# A helical minibinder against the flagellar chaperone FliS

The binder covered a largely helical surface of FliS, a flagellar secretion chaperone from an unclassified Limnohabitans. Aliphatic and aromatic side chains made up much of this surface, bordered by loops and charged residues. The 63-residue binder laid its third helix across the site, with its first two helices reaching the loops.

Target sequence: MRVHFKAMESYGEGNHASQAMVADKVELIQMLFDGLIDSLVTAKGHIQRGSIEDKNKSLVRAGRIVLGLQGALDLDKGGDLARNLYELYSYVTRRLVHVNARNDLDALQEVHTLLNEIRQAWRDVPNLLPKTAPASGVAMSAMH

Starting binder sequence: MFKELKKEALEILEKMTKNKKDREFFEEMLDKVEKMDDPRIELILLAAVQLMMQMFGGEDEEE

A model of the two together, with the target as the first chain:
Amino acid sequence: MRVHFKAMESYGEGNHASQAMVADKVELIQMLFDGLIDSLVTAKGHIQRGSIEDKNKSLVRAGRIVLGLQGALDLDKGGDLARNLYELYSYVTRRLVHVNARNDLDALQEVHTLLNEIRQAWRDVPNLLPKTAPASGVAMSAMH
Amino acid sequence: MFKELKKEALEILEKMTKNKKDREFFEEMLDKVEKMDDPRIELILLAAVQLMMQMFGGEDEEE
Repeated sequence: MRVHFKAMESYGEGNHASQAMVADKVELIQMLFDGLIDSLVTAKGHIQRGSIEDKNKSLVRAGRIVLGLQGALDLDKGGDLARNLYELYSYVTRRLVHVNARNDLDALQEVHTLLNEIRQAWRDVPNLLPKTAPASGVAMSAMH
Repeated sequence: MFKELKKEALEILEKMTKNKKDREFFEEMLDKVEKMDDPRIELILLAAVQLMMQMFGGEDEEE
């Protein structure tokens, strides 16, 4: 009885922002930034050691993470703020291509600094999440 | 100023979800960011915008 099951699931249809759902998304994004920074640190070491093939693998991994972050943006609904983020990630991608082509450690450091600032902002996000929304209001609503 | 960016973020939120509790949740989050008195508040606001897109991602279509 798909209709009955769908009706019971309707509390989530409006994308209700429970603290647990938000915390899962924040953790995912934090893991992506951690992996991204790790890939840049690894690529730096490979450039310094002259390990060109391993450098390429590390920078490709970094690029994939950036594209994933960029791909989550909604340019139709997100207006200028989403466009600004999109252009920031596009800049990072272009710089990573340059780093890979030229072994430019200064450009790599620039990208690392920029992305690490964003990662630090994401570390503050859990402390800013509201704690006031009830996990369930069904009991109160059902009493009416 | 941050108030203008906050207004833009709230307009995005209204487009992304019709759920009043979701809007209240993220509005309260943005109010907390504003009160931080922190030079990084614009960057944190951009993180909040990306979080909203990850939470409500894509279209508001049913499948």

All structures and binding effects described here were predicted by computation, and none was measured. Each variant was compared with the parent sequence, meaning the best design up to that point. Target residues are labelled as such, and all others belong to the binder.

## Variant 1

With Ile12→Phe, Met16→Arg and Asp22→Thr, the binder was predicted to bind much less strongly. Ile12 had rested against target Gly78 and Leu81, Met16 had touched target Lys77, and Asp22 had hydrogen-bonded to the backbone of target Ala17. No reliable complex emerged, so crowding by phenylalanine, repulsion between arginine and lysine, and loss of the hydrogen bond all remained possible causes.

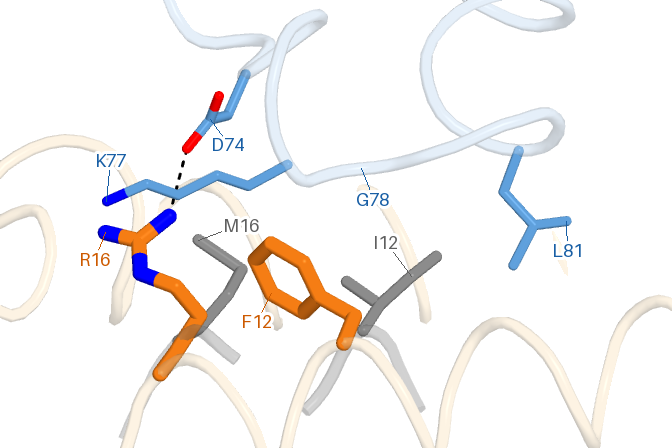
Ile12→Phe and Met16→Arg near target Lys77, Gly78 and Leu81, with old side chains gray, new ones orange and target residues blue. Each close-up shows one of several predicted models, with close polar atoms joined by dashes; the discussion ignores those that don't recur across predictions.

## Variant 2

Lys21→Leu with Arg40→Leu likely disfavored complex formation, by a large predicted margin. Lys21 had no consistent target partner, whereas Arg40, in the loop before helix 3, had formed a salt bridge with target Asp124. Leucine cannot supply that charge, a plausible cost, although the variant could not be placed with confidence.

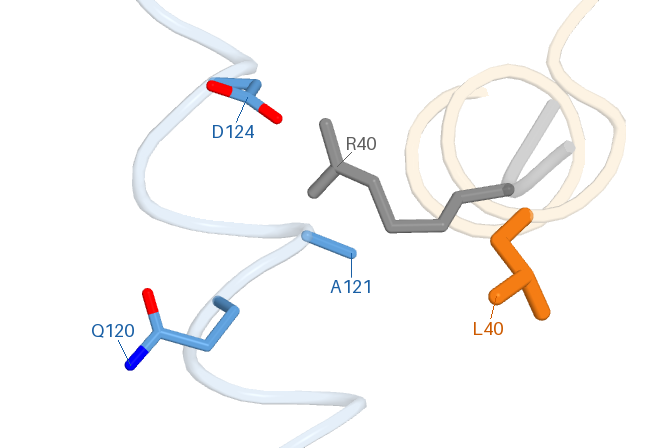
Arg40→Leu laid onto the parent's pose, near target Gln120, Ala121 and Asp124.

## Variant 3

Predicted affinity for Lys32→Met with Arg40→Ser was severely compromised. Lys32 in helix 2 had lain against target Leu128 and hydrogen-bonded to the backbone of target Leu129. The new binding mode was uncertain, but methionine cannot donate that side-chain bond and serine cannot form the Arg40 salt bridge, so either loss may have mattered.

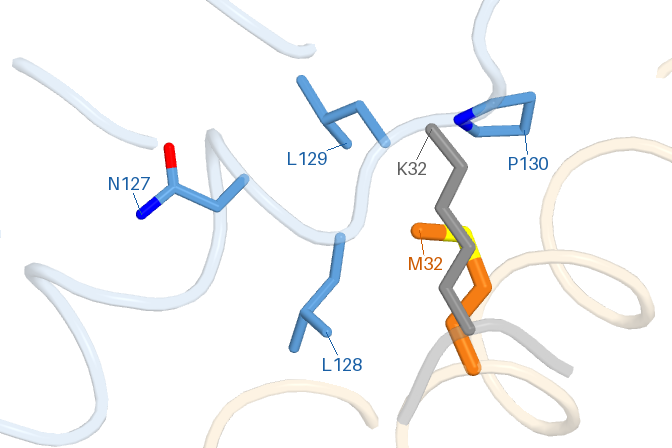
Lys32→Met beside target Asn127, Leu128, Leu129 and Pro130.

## Variant 4

Carrying Leu51→Gln and Met53→Leu in helix 3, the binder was expected to bind far more weakly. Leu51 had sat among target Val22, Val26 and Trp122, and Met53 against target Leu73, Gly78 and Ala82. A polar amide may have suited the first patch poorly, and a branched side chain the second, but no dependable structure supported either reading.

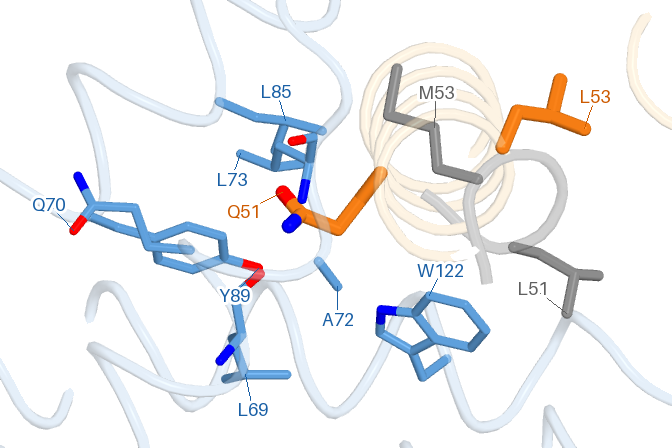
Leu51→Gln and Met53→Leu laid onto the parent's pose, with target Leu69, Leu73, Tyr89 and Trp122.

## Variant 5

Leu43→Met, Leu46→Phe and Phe56→Arg were together predicted to strongly disfavor complex formation. Along helix 3, Leu43 had met target Glu117, Ile118 and Ala121, Leu46 had met target Leu81 and Leu85, and Phe56 had only grazed target Asn15 and Ala17. With the new arrangement unresolved, no single mutation could be blamed.

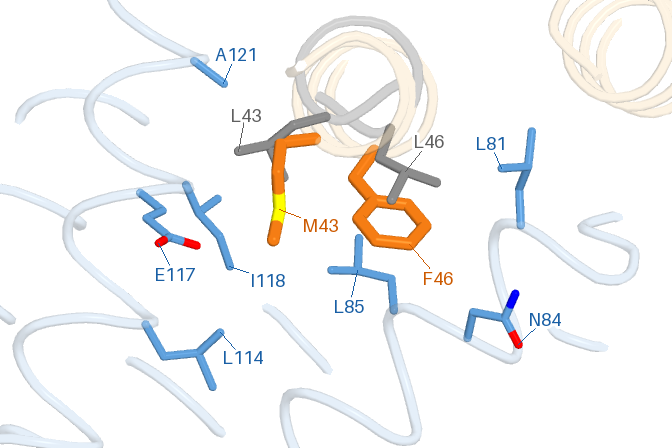
Leu43→Met and Leu46→Phe with target Leu81, Leu85, Glu117 and Ile118.

## Variant 6

Computed affinity for Glu8→Trp, Phe25→Val and Leu51→Met fell sharply. Glu8 had touched target Leu81, Phe25 had spanned target Val22, Leu129 and Pro130, and Leu51 had also leaned on target Val22. Reshaping two neighbors of that valine may have loosened the fit, though the model was too uncertain to show it.

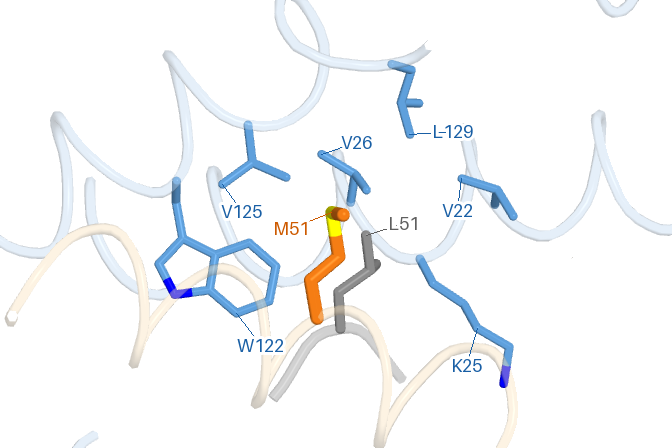
Leu51→Met among target Val22, Lys25, Val26 and Trp122.

## Variant 7

After Phe25→Leu and Gln50→Asp, the binder was predicted to hold the target much less tightly. Leu25 kept only target Pro130. Gln50 had hydrogen-bonded to target Tyr89 and the backbone of target Leu69, whereas Asp50 made neither bond and lay against target Leu85 and Trp122. A shorter, charged side chain stranded among nonpolar groups seemed the likelier liability.

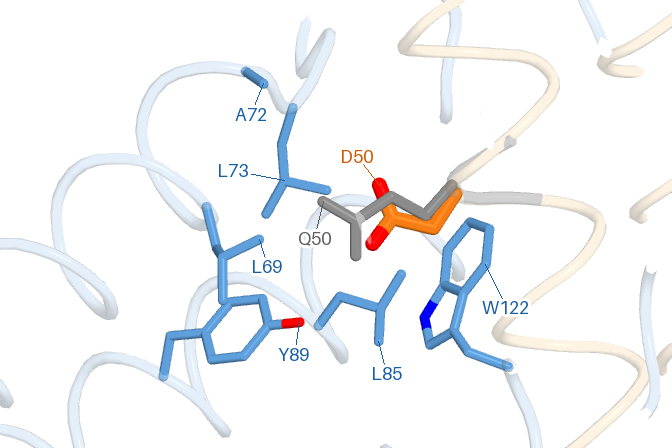
Gln50→Asp among target Leu69, Leu85, Tyr89 and Trp122.

## Variant 8

Ile12→Val with Glu28→Asp likely disfavored complex formation, according to the model. Each mutation removed one carbon. Val12 kept target Gly78 but no longer reached target Leu81, and Asp28 lost the contact Glu28 had made with target Pro130. Shorter reach was a plausible cause, and the starting design remained the parent sequence.

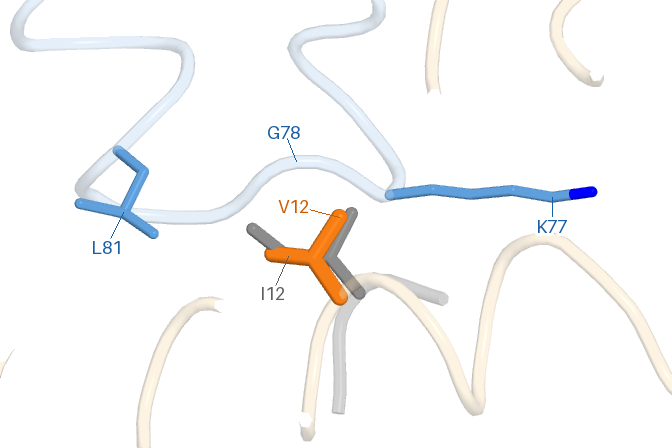
Ile12→Val beside target Lys77, Gly78 and Leu81.

## Variant 9

Predicted affinity for Glu27→Arg with Leu46→Phe improved. Phe46 retained the leucine's contacts with target Leu81 and Leu85 and extended to target Asn84, while position 27 had no lasting target contact before or after. The broader aromatic surface was the more apparent explanation, although an indirect contribution from Arg27 could not be excluded. Both mutations entered the parent sequence.

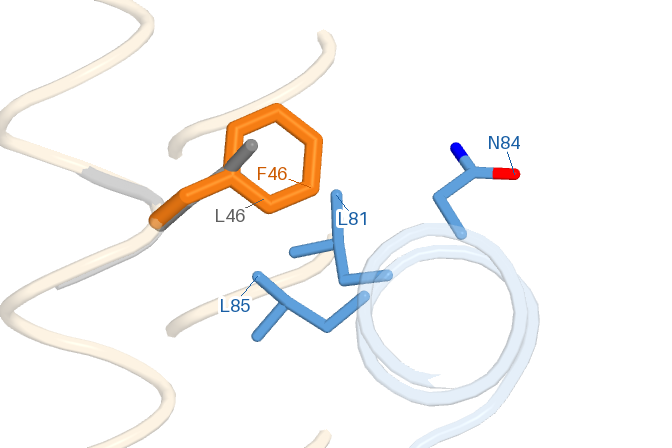
Leu46→Phe against target Leu81, Asn84 and Leu85.

## Variant 10

With Phe25→Leu, Asp38→Asn and Met53→His, the binder was expected to bind much less strongly. Leu25 lost target Gln19 and Leu129, Asn38 hydrogen-bonded to target Asp124, and His53 gave up target Ala82 while reaching target Ala72 and bonding to the backbone of target Asp74. The added hydrogen bonds evidently did not compensate, perhaps because a polar ring fitted poorly where flexible methionine had lain.

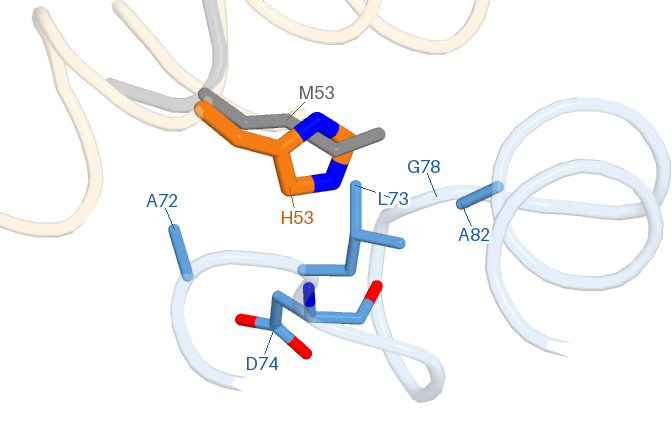
Met53→His near target Ala72, Leu73, Asp74 and Ala82.

## Variant 11

Phe25→Leu, Ala48→Val and Gln54→His were predicted to favor complex formation. Leu25 exchanged target Leu129 for target Ser18, Val48 brushed target Leu128 where alanine had no regular partner, and His54 added target Lys25 to existing contacts with target Ile29 and Ala72. Phe26 also came against target Val22. The credit could not be divided, but Leu25 was tolerated here, which pointed toward its companion mutations in variants 7 and 10. All three mutations were carried forward.

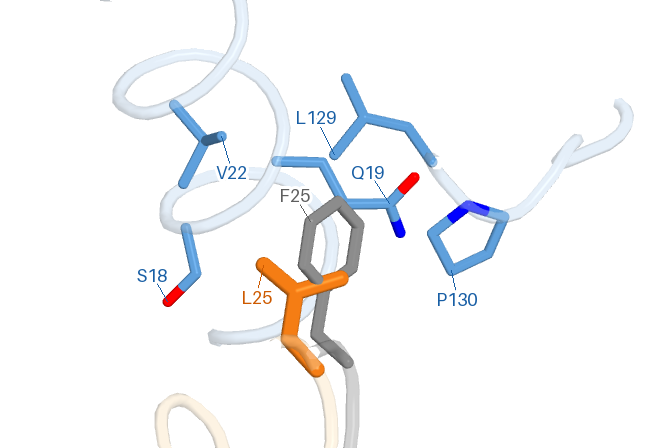
Phe25→Leu with target Ser18, Gln19, Val22, Leu129 and Pro130.

## Variant 12

Modelled affinity for Leu5→Met with Asp38→Asn improved. Met5 settled against target Leu81, which leucine had scarcely reached. Asp38 had placed a negative charge near target Asp124, and neutral Asn38 hydrogen-bonded to it instead, while Arg40 moved its salt bridge from that aspartate to target Glu117. Relieved repulsion and closer packing may both have helped, and both mutations joined the parent sequence.

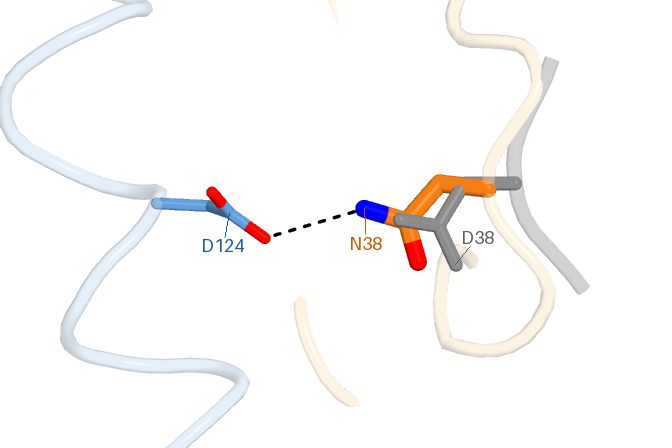
Asp38→Asn beside target Asp124.

## Variant 13

Given Arg40→Leu, Phe46→Leu and Leu51→Arg, the binder was predicted to bind far more weakly. These mutations removed the charge paired with target Glu117 and the ring that reached target Asn84, and put a charge where leucine had met target Lys25, Val26 and Trp122. Burying arginine beside a lysine was probably costly, but no trustworthy complex was obtained.

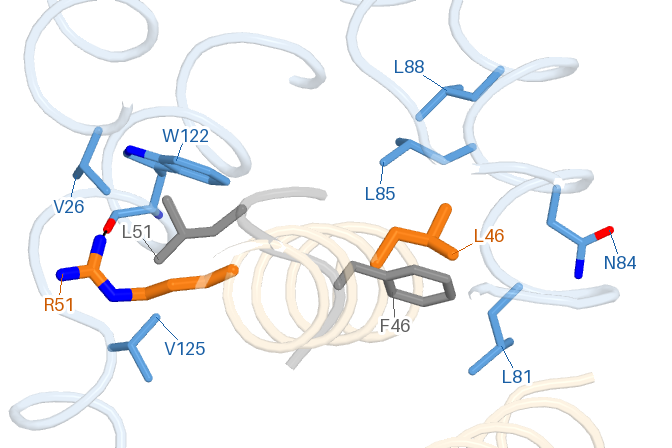
Leu51→Arg and Phe46→Leu with target Val26, Leu81, Asn84, Leu85 and Trp122.

## Variant 14

Met5→Asn with Val49→Asp likely disfavored complex formation, with a large computed loss. Both positions still touched target Leu81, but Phe46 lost target Asn84 and Lys15 lost target Lys77. Proximity alone was apparently insufficient, since polar groups give up favorable interactions with water to sit against a leucine side chain that offers no hydrogen bonds in return.

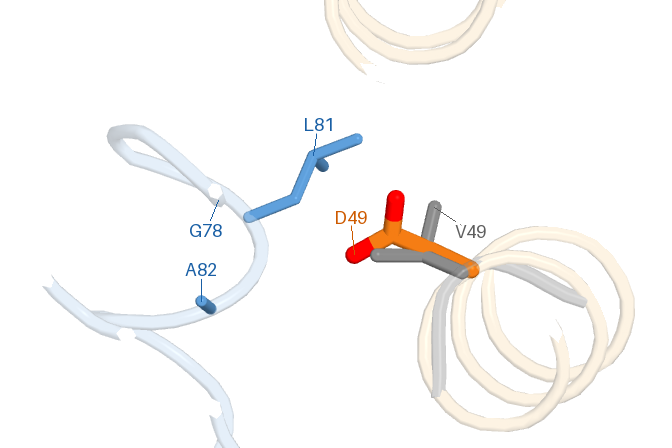
Val49→Asp near target Gly78, Leu81 and Ala82.

## Variant 15

Predicted affinity for Asp22→Pro, Ala47→Lys and Asp60→Tyr was severely compromised. Asp22 had bonded to the backbone of target Ala17, Ala47 had fitted against target Trp122, and Asp60 had no stable partner. Proline cannot make that bond, and lysine may have been too long and too polar for the alanine's space. The variant's placement remained uncertain.

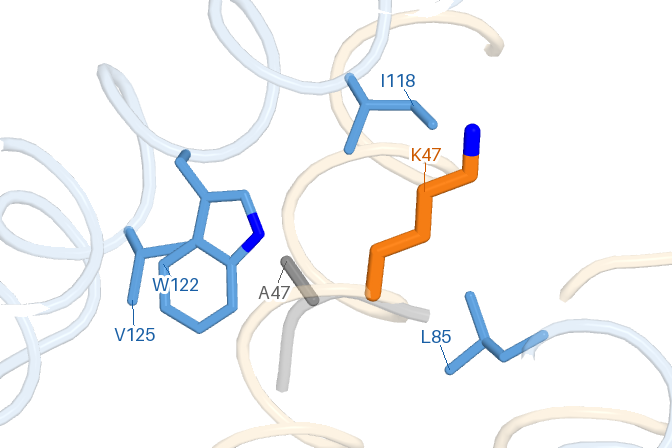
Ala47→Lys laid onto the parent's pose, among target Leu85, Ile118, Trp122 and Val125.

## Variant 16

With Ile44→Leu and Met53→Leu, the binder was expected to bind less strongly. Leu44 kept target Asp124 but shifted from target Ala121 to target Val125 and Leu128. Leu53 kept target Leu73 and Ala82 but lost target Asp74. Both mutations preserved hydrophobic character, suggesting that shape mattered at one position or both.

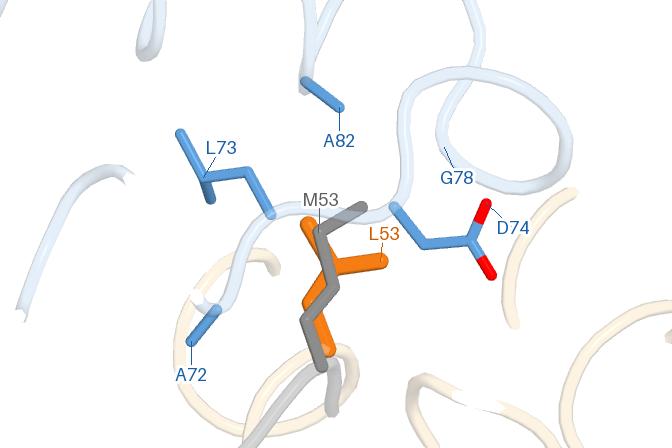
Met53→Leu near target Leu73, Asp74 and Ala82.

## Variant 17

Gln50→Met, His54→Gln and Glu61→Met were predicted to disfavor complex formation. Met50 lay against target Leu85, Tyr89 and Trp122 but lacked both of glutamine's hydrogen bonds. Gln54 retained target Ile29 while losing target Lys25 and Ala72, and position 61 only skimmed target Lys77 in either form. The cost therefore probably arose at position 50, position 54 or both.

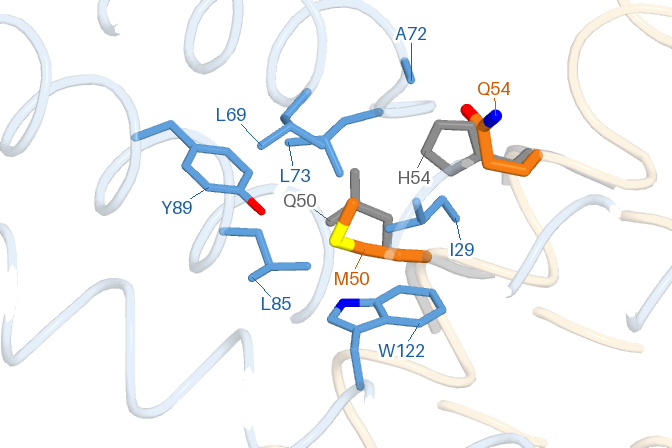
Gln50→Met and His54→Gln with target Ile29, Leu69, Ala72, Tyr89 and Trp122.

## Variant 18

Computed affinity for Met29→Ser, Asn38→Ala and Gln50→Leu dropped steeply. Met29 had covered target Leu128 and Leu129, and the two amides had supplied hydrogen bonds to target Asp124, Leu69 and Tyr89. No convincing binding mode remained, plausibly because nonpolar surface and polar anchors were removed together.

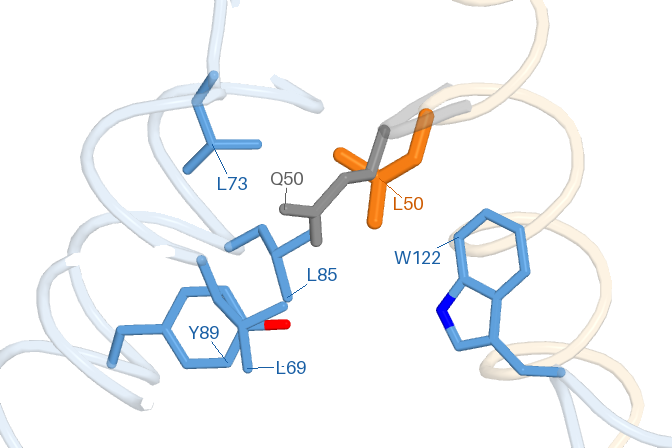
Gln50→Leu among target Leu69, Leu73, Tyr89 and Trp122.

## Variant 19

After Glu8→Leu, Asn38→His and Phe46→Asn, the binder was predicted to bind less strongly. Leu8 kept target Leu81 and removed a like charge near target Asp80. However, His38 lost the hydrogen bond to target Asp124, Asn46 hardly reached target Leu81 and Leu85, and the bonds from Arg40 to target Glu117 and from Gln50 to target Leu69 disappeared. These losses presumably outweighed any electrostatic relief.

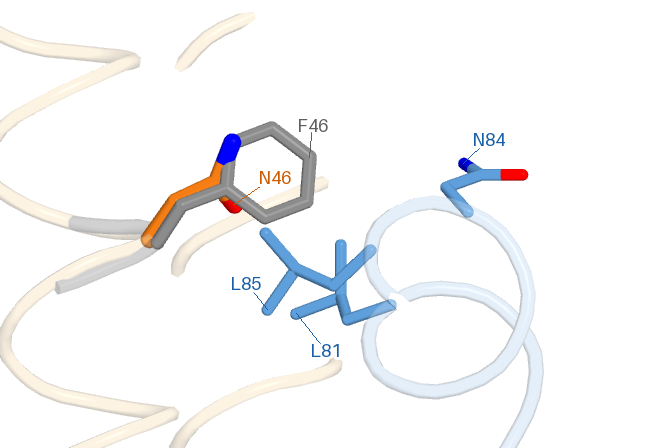
Phe46→Asn beside target Leu81, Asn84 and Leu85.

## The final design and what FliS favored

Variant 12 was the best design overall, with predicted binding far better than at the start. It carried Leu5→Met, Phe25→Leu, Glu27→Arg, Asp38→Asn, Leu46→Phe, Ala48→Val and Gln54→His.

Final binder sequence: MFKEMKKEALEILEKMTKNKKDRELFREMLDKVEKMDNPRIELILFAVVQLMMHMFGGEDEEE

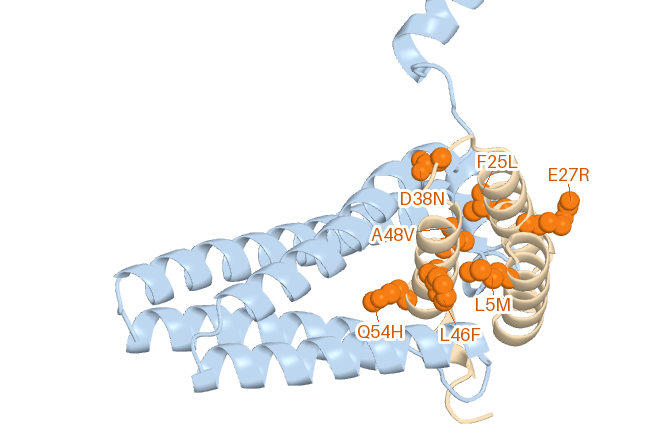
The final complex, with the target pale blue, the binder pale orange and side chains that differ from the start as orange spheres.

Because mutations always came in groups, preferences at single positions remained inferences. Helix 3 carried the interface, and there the predictions favored nonpolar side chains of particular shapes: aromatic Phe46 over target Leu81 and Leu85, small Ala47 and aliphatic Leu51 against target Trp122, and flexible Met53 beside target Leu73. Among these they favored a neutral amide, Gln50, long enough to bond to target Leu69 and Tyr89, with His54 nearby against target Lys25 and Ile29.

Around that core, the predictions favored hydrophobic cover for target Leu81 from Met5, Ile12 and Val49, and for target Leu128 from Met29. At the rim they favored backbone hydrogen bonds from Asp22 and Lys32, neutral Asn38 beside target Asp124, and a positive Arg40 near target Glu117. They argued against charges at positions 47, 49, 50 and 51, against small polar residues facing target Leu81, and against trading the bonds of Arg40 or Gln50 for extra hydrophobic surface.